The site considered here mixes aliphatic and aromatic side chains with polar and charged ones, spread over helix, strand and loop. A binder must shield the nonpolar surface from water without burying an unpaired charge or hydrogen-bonding group. The target is a transposase IS204/IS1001/IS1096/IS1165 zinc-finger domain-containing protein from Syntrophobacterales bacterium CG_4_8_14_3_um_filter_49_14, possibly a single domain of it, and the binder is an 85-residue helical minibinder.

Target sequence: MQLKTILNRVQKHSSFVYTDVRFVEGDPDEIEIDIRPRRGSRATCSGCGRRGASYDTLPARRFQFVPLWGILVFFVYPMRRVDCRRCGVTVEQVPWAEGKSPITTSYAWFLAG

Starting binder sequence: NEMDKVMELFRKKHPEVKEKYEKRIKKAAKESPEELMRLLMEMMGDMLKVYMKFMEKEYGGKYSARDKRIVFVMLYIKAVMQILN

Folding the sequences together gives this model.
């Protein structure tokens, strides 16, 4: 197995990390899960799917997922813009909003309900 | 805080549930969304069984059904995050 292949597999496994989980008392109760890019990961252009240099970071946005046992669940993530050579400055593509990644905790939360 | 102490005690006394699933969940996360979902559901069920016995034994009727549910969901989410990070 070539070194390039091994490194590519490692990089594909974790572009994002979960950095915090907070309970928010309310009616209904909520859980917020902070997501941040793993240090050194590159953003994916939503226009063409290529990875590009980070242009900037937008204010954090909440992404709602299926509730768990009557508790609302949100990912909280500040979207990056990417400086895409092909598409210009675009908002990054993320796996939990478009379903392109075969791996998200959102699938788990949905089925657990 | 009190919820954190309950969660910490559970993780100390009952590491076996997360340990049973950790390698399989890591593998499925890379290879098969369907298998990942199945394993996560299976782990939730196993964890809930152990958790309910733990809460009864350690705390009896101290906590409301709502509070026990909140603590469980937080425990489960944190376990999943630890495996997948």
């Amino acid at each position: 197995m070539q070194l390039k292949t091994i490194l590519n597999r490692v990089q594909k496994h974790s572009s994002f990390v979960y950095t915090d989980v907070r309970f928010v008392e309310g009616d209904p109760d909520e859980i917020e899960i902070d997501i941040r890019p793993r240090r050194g990961s590159r953003a994916t252009c939503s226009g063409c799917g290529r990875r590009g240099a980070s242009y900037d970071t937008l204010p954090a946005r909440r992404f709602q997922f299926v509730p768990l046992w009557g508790i609302l669940v949100f990912f909280v993530y500040p979207m990056r813009r990417v400086d895409c050579r092909r598409c210009g400055v675009t908002v990054e593509q993320v796996p939990w909003a478009e379903g392109k990644s075969p791996i998200t905790t959102s699938y788990a939360w949905f089925l657990a309900g | 805080n009190e919820m954190d102490k309950v969660m910490e005690l559970f993780r100390k006394k009952h590491p076996e549930v997360k340990e049973k699933y950790e390698k399989r969940i890591k593998k499925a996360a890379k290879e098969s969304p369907e298998e990942l979902m199945r394993l996560l559901m299976e782990m939730m069920g196993d964890m809930l069984k152990v958790y309910m016995k733990f809460m009864e034994k350690e705390y009896g009727g101290k906590y409301s059904a709502r509070d026990k549910r909140i603590v469980f969901v937080m425990l489960y989410i944190k376990a999943v995050m630890q495996i997948l990070n």

All structures and effects are computed, with no laboratory measurement behind them. In the starting model, binder helix 4 lies across strand residues Y18, V21, F23, I31 and I33 of the target and loop residues L68, W69 and I71, while helix 3 also reaches target W69. Each trial makes replacements in the binder and is compared with the parent sequence, the best design up to that point.

## Trial 1: L36H/R66V

L36H/R66V brings a steep decline in predicted affinity. In the parent sequence, binder R66 on helix 4 forms salt bridges with target loop residues E25 and D29, whereas L36 on helix 3 has no stable target contact. The variant cannot be placed reliably on the target. Valine cannot pair with carboxylates, which is a plausible cause, although the histidine may contribute.

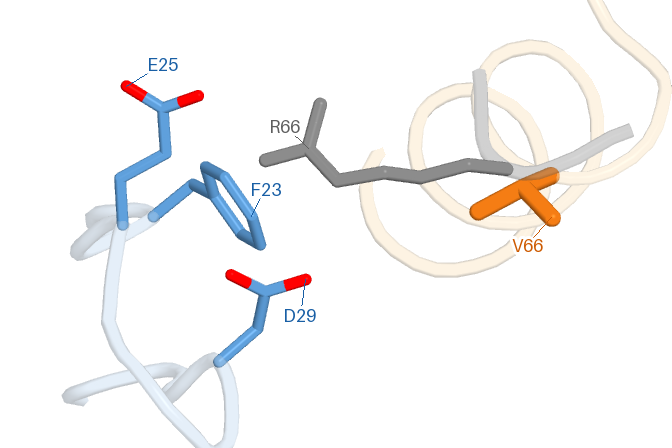
R66V near target F23, E25 and D29, with the old side chain in gray, the new one in orange and target residues in blue. Throughout, dashed lines are the polar contacts of just the one model drawn; some don't hold up in repeat predictions, and the text doesn't count them.

## Trial 2: I70L

Modelled engagement of the target by the I70L variant wanes sharply. Binder I70 on helix 4 rests against target F23, and with leucine no dependable binding mode emerges. Because the two side chains are isomers, the result suggests that this position needs the β-branched shape of isoleucine as well as its hydrophobicity.

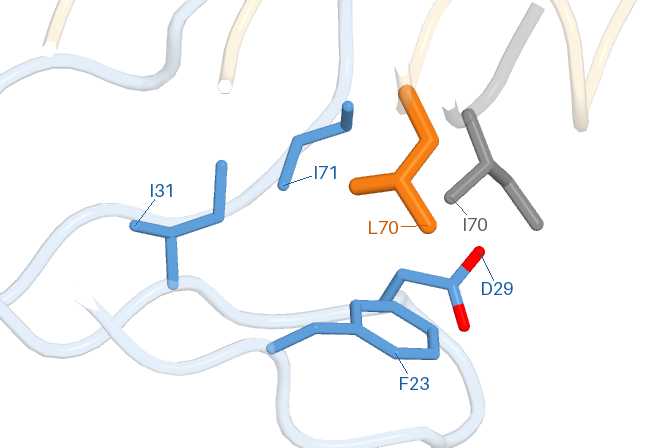
I70L with target F23, D29, I31 and I71.

## Trial 3: F72L/I77R

For the F72L/I77R variant, predicted affinity falls far below that of the parent sequence. On helix 4, binder F72 contacts target W69, and I77 sits among target V21, I31, I33 and L68. The variant's placement is uncertain. Arginine would bring a charge into a nonpolar patch and leucine removes an aromatic partner for the tryptophan, so either could be responsible.

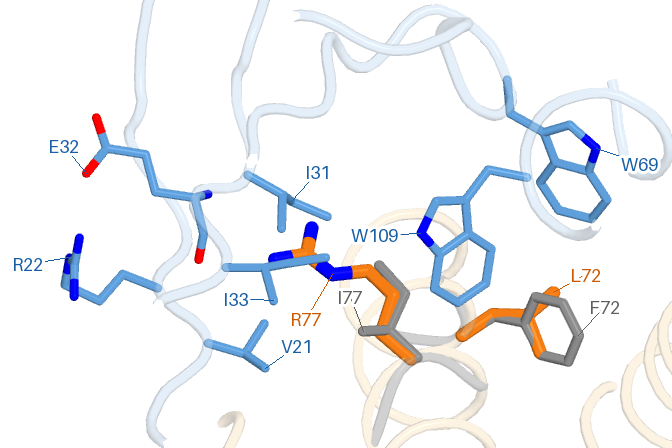
F72L/I77R, laid onto the parent pose, with target V21, I31, I33 and W69 among the residues drawn.

## Trial 4: R66M

The binder with R66M is a weaker predicted hit than the parent sequence. The salt bridges to target E25 and D29 disappear, methionine finds no lasting contact, and the binder shifts. Since methionine is long and flexible but neutral, this single replacement points to a role for the charged guanidinium group.

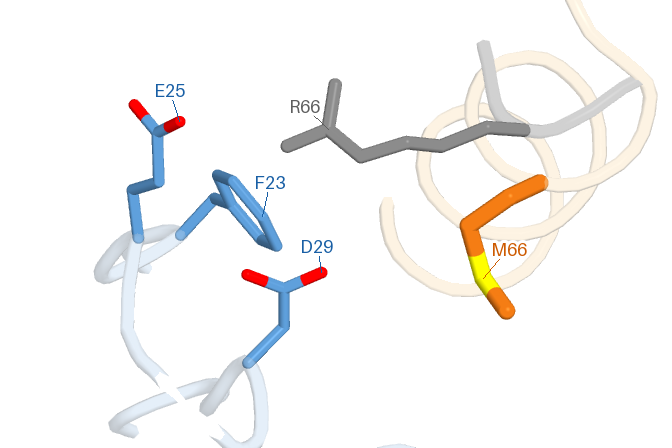
R66M beside target F23, E25 and D29.

## Trial 5: I70Y/M81N

Variant I70Y/M81N behaves in the model as a severely compromised binder. In the parent sequence, binder I70 meets target F23, and M81, further along helix 4, covers target Y18, V21 and I33. No trustworthy pose remains. Tyrosine may fit poorly where even leucine is disfavored, and asparagine offers a short polar group to a largely nonpolar surface, but their effects are not separated.

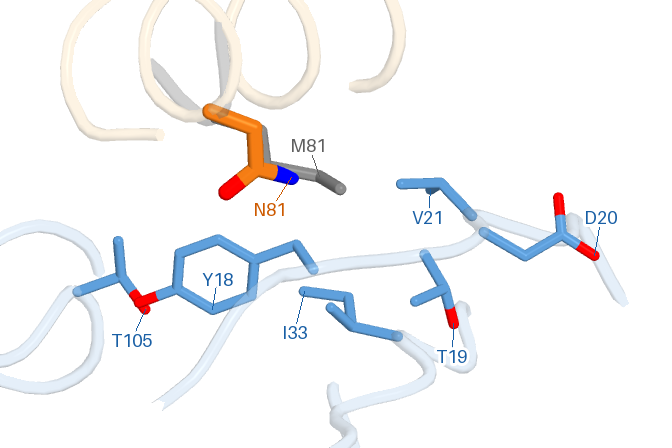
M81N, laid onto the parent pose, with target Y18, V21, I33 and nearby residues.

## Trial 6: R66K/R69E

If R66K/R69E is made, the binder is expected to bind much worse. Besides the salt bridges of binder R66, the parent sequence has helix 4 residue R69 lying against target W69 and hydrogen-bonding to its backbone. The variant has no well-defined pose. Lysine keeps the charge at 66, though with different geometry, while glutamate at 69 cannot donate a hydrogen bond and may be repelled by the acidic target loop.

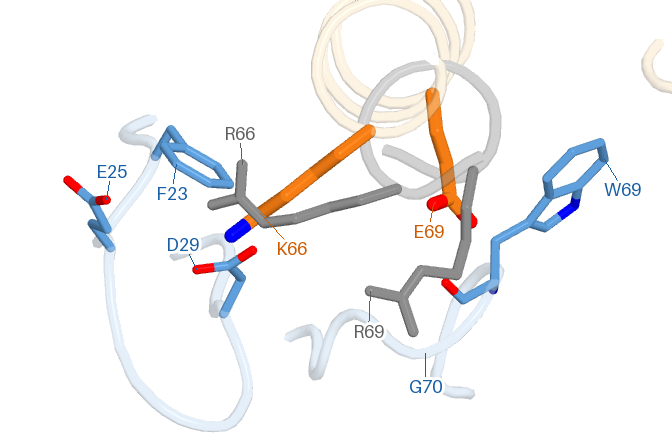
R66K/R69E with target F23, E25, D29, W69 and G70.

## Trial 7: L40G/R69Q

The predicted affinity of L40G/R69Q marks a decline from the parent sequence. The binder shifts, yet Q69 preserves both the packing and the backbone hydrogen bond with target W69. Neither leucine nor glycine at binder position 40 holds a target contact. The contacts therefore do not explain the loss; glycine may destabilize helix 3, or the charge of R69 may matter.

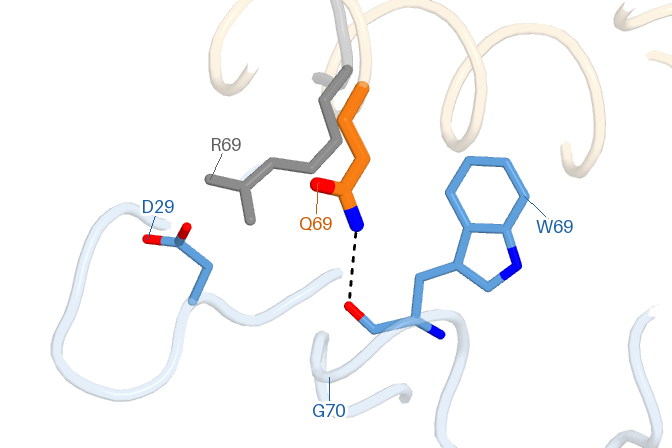
R69Q near target D29, W69 and G70.

## Trial 8: R69E/F72M

Computed engagement by the R69E/F72M variant drops steeply. Binder R69 and F72 both lie against target W69 in the parent sequence, and the variant cannot be positioned with confidence. As in trial 6, glutamate at 69 accompanies a large loss, which suggests that negative charge is unsuitable here. Removal of the aromatic ring at 72 may also count.

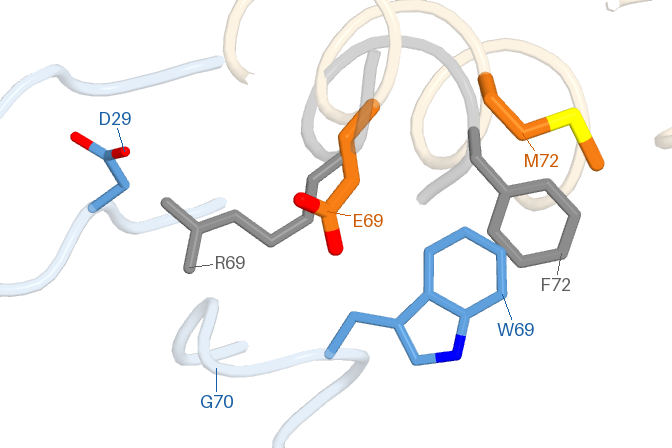
R69E/F72M with target D29, W69 and G70.

## Trial 9: I77A/V80I

For the I77A/V80I variant, predicted affinity falls greatly. Binder I77 fills the space among target V21, I31, I33 and L68, while V80 on the same helix makes no persistent contact. No reliable complex is obtained. Alanine would leave that space largely empty, a likely but unisolated cause.

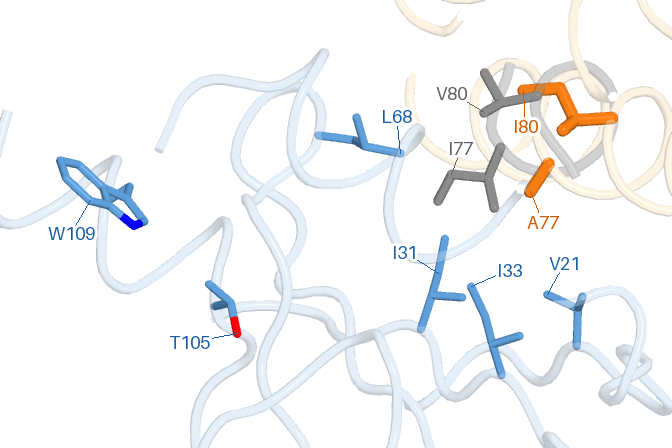
I77A/V80I with target V21, I31, I33, L68, T105 and W109.

## Trial 10: M3H/V73Y

The binder with M3H/V73Y is a far weaker predicted hit. In the parent sequence, binder M3 on helix 1 only grazes target F23, but V73 on helix 4 is surrounded by target I31, L68, W69 and I71. The variant's binding mode is unresolved. Tyrosine probably crowds the space suited to valine, though an effect of histidine cannot be excluded.

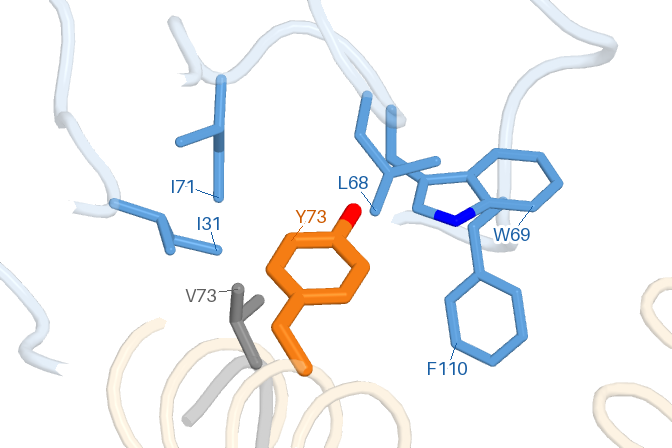
V73Y with target I31, L68, W69, I71 and F110.

## Trial 11: L36F/M81I

Variant L36F/M81I behaves in the model as an improved binder and becomes the parent sequence. The pose shifts, and binder I81 touches only target Y18, where methionine also reached V21 and I33. F36, like the leucine before it, has no consistent target contact. These contacts do not account for the gain, which may reflect better seating of the helices and cannot be assigned to either replacement.

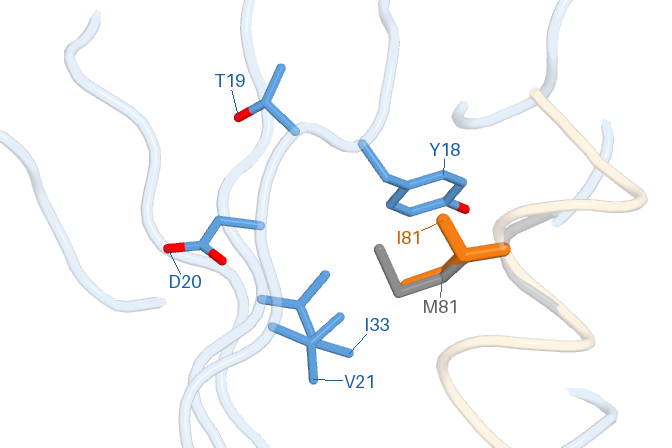
M81I with target Y18, T19, D20, V21 and I33.

## Trial 12: L48Y/R69S

If L48Y/R69S is made, the binder is expected to bind worse than the new parent sequence. Binder positions 48, on helix 3, and 69 contact target W69 both before and after, although the pose moves. No lost partner explains the result. Serine may cover less of the indole than arginine does, or the bulkier tyrosine may displace the binder.

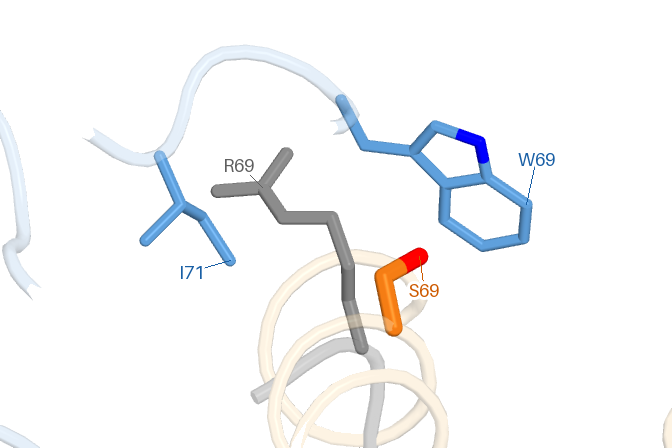
R69S beside target W69 and I71.

## Trial 13: M3F/N85D

M3F/N85D gives a large decline in predicted affinity. Binder F3 packs against target F23, which methionine merely brushed. However, the terminal loop residue N85 loses its packing and backbone hydrogen bond with target Y18 on becoming aspartate, and binder L84 also leaves Y18. Aspartate lacks the amide donor of asparagine, which may release this end of the binder, although it is not tested alone.

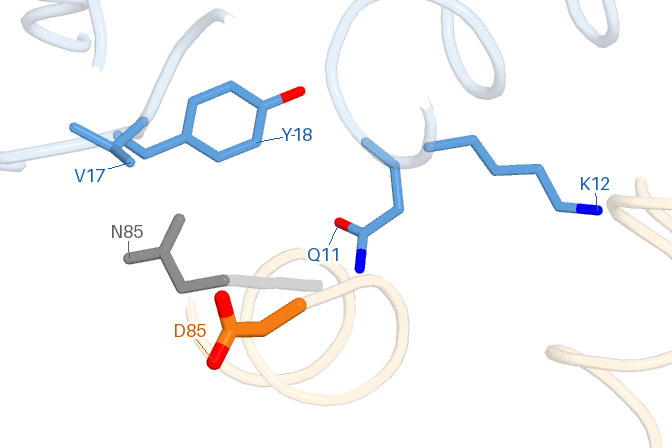
N85D near target Q11, K12, V17 and Y18.

## Trial 14: V73I/K78R

Modelled engagement by the V73I/K78R variant weakens greatly. On helix 4, binder R78 keeps the lysine's packing against target V21 and adds a hydrogen bond to its backbone. The binder shifts, however, and I73 retains only target W69, losing I31, L68 and I71. Together with trial 10, this suggests that position 73 has little room for anything larger than valine.

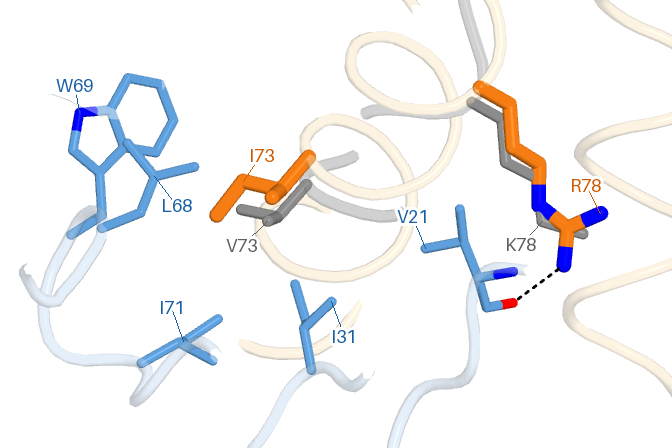
V73I/K78R with target V21, I31, L68, W69 and I71.

## Trial 15: M37F

For the M37F variant, predicted affinity stays about level, and the parent sequence is kept. Binder M37 on helix 3 touches target A108, whereas phenylalanine makes no steady contact in a shifted pose. The contact with A108 appears to contribute little.

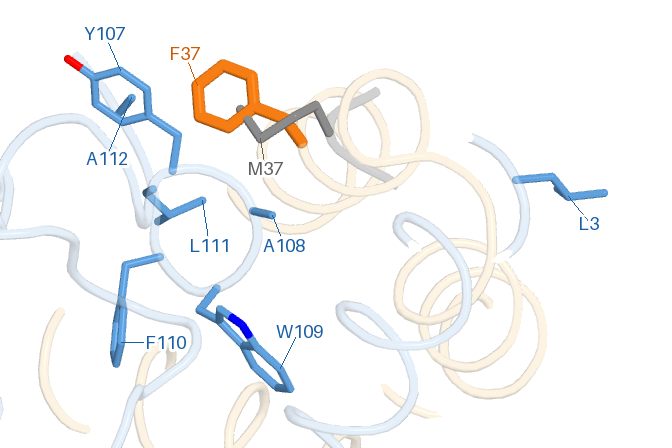
M37F with target L3, A108, W109 and neighboring residues.

## Trial 16: M74L

The binder with M74L is a comparable predicted hit, and the replacement is not carried forward. Binder M74 on helix 4 spans target V21, R22, F23 and I31, while leucine keeps only F23 and I31. Nonpolar cover of these latter residues seems sufficient.

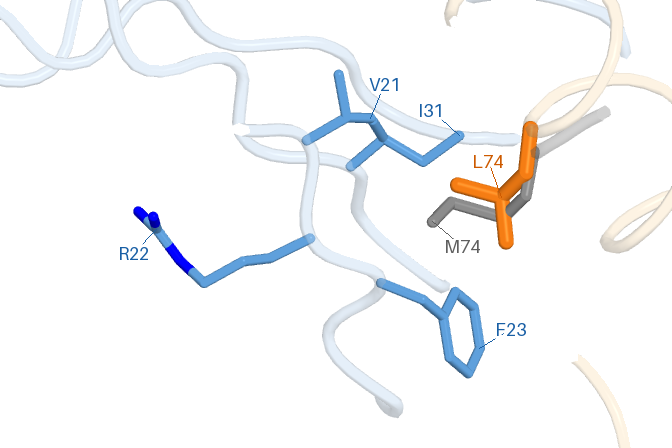
M74L with target V21, R22, F23 and I31.

## Trial 17: K26R/P33E

Variant K26R/P33E behaves as an improved binder in the prediction, and both replacements enter the parent sequence. Binder position 26 on helix 2 has no stable target contact with either side chain. On helix 3, E33 packs against target N8, a contact that proline lacked. Glutamate may suit this polar, lysine-bearing target helix, though R26 could contribute indirectly.

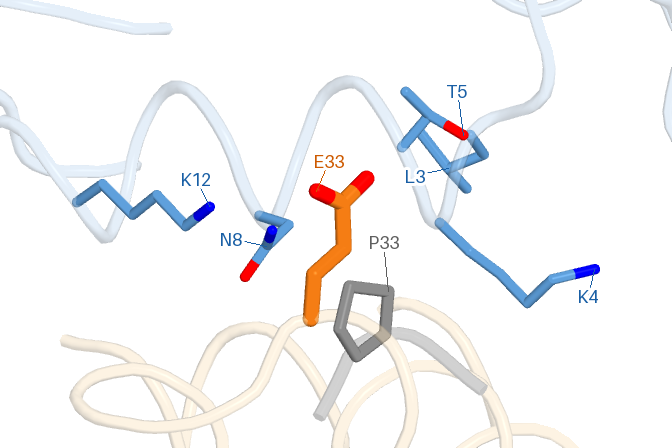
P33E with target L3, K4, T5, N8 and K12.

## Trial 18: M41D

If M41D is made, the binder is expected to bind much better, and the replacement is retained. Binder M41 on helix 3 packs against target K4; aspartate keeps that contact and adds a salt bridge. Binder M44 also gains contact with target L68. The new charge pair probably draws helix 3 into a closer fit.

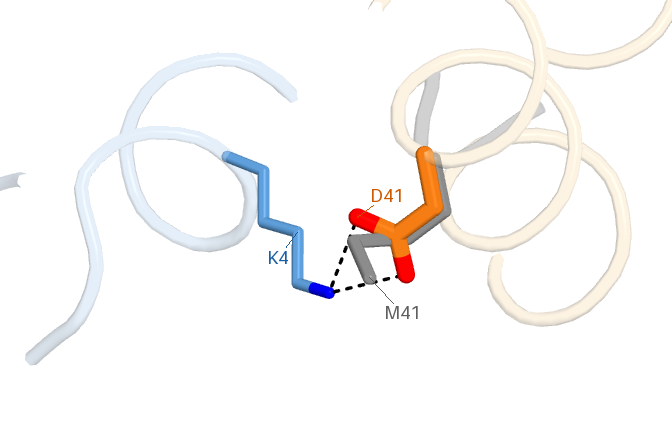
M41D beside target K4.

## The resulting design

The best design overall carries K26R/P33E/L36F/M41D/M81I. Its predicted binding is far stronger than that of the starting design, and its interface is modelled with confidence.

Final binder sequence: NEMDKVMELFRKKHPEVKEKYEKRIRKAAKESEEEFMRLLDEMMGDMLKVYMKFMEKEYGGKYSARDKRIVFVMLYIKAVIQILN

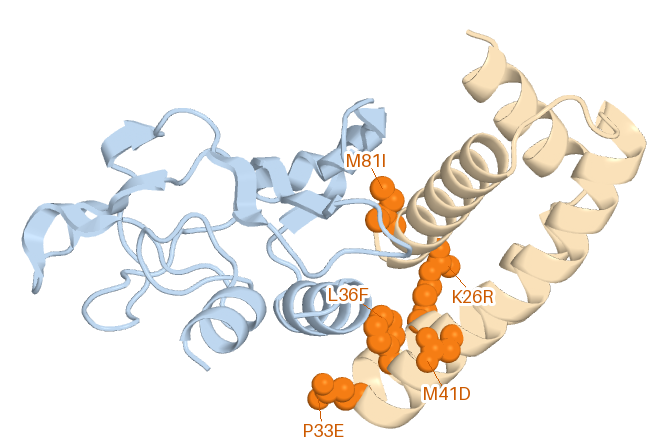
The whole final complex, with the target in pale blue, the binder in pale orange and the side chains that differ from the start as orange spheres.

## What the target wants from a binder

The predictions favor a closely fitted nonpolar face on binder helix 4: isoleucine at 70 against target F23, a small valine at 73 among target I31, L68, W69 and I71, and isoleucine at 77 against target L3, V21, I31 and I33. Position 74 accepts methionine or leucine, and I81 covers target Y18 and V21 in the final model. Binder M44, L48, R69 and F72 surround target W69.

Around this core, the predictions favor complementary polar groups. Binder R66 pairs with target E25 and D29, and N85 hydrogen-bonds to the backbone of target Y18. On helix 3, D41 pairs with target K4 and, in the final model, E33 pairs with target K12, while F36, M37 and L40 rest against the same target helix.

The clearest changes to avoid are loss of the arginine at binder position 66 and reshaping of I70, each of which lowers predicted binding alone. Paired replacements also argue, less directly, against larger side chains at 73, charged or very small ones at 77, a short polar one at 81, loss of the ring at 72, and acidic residues at 69 or 85.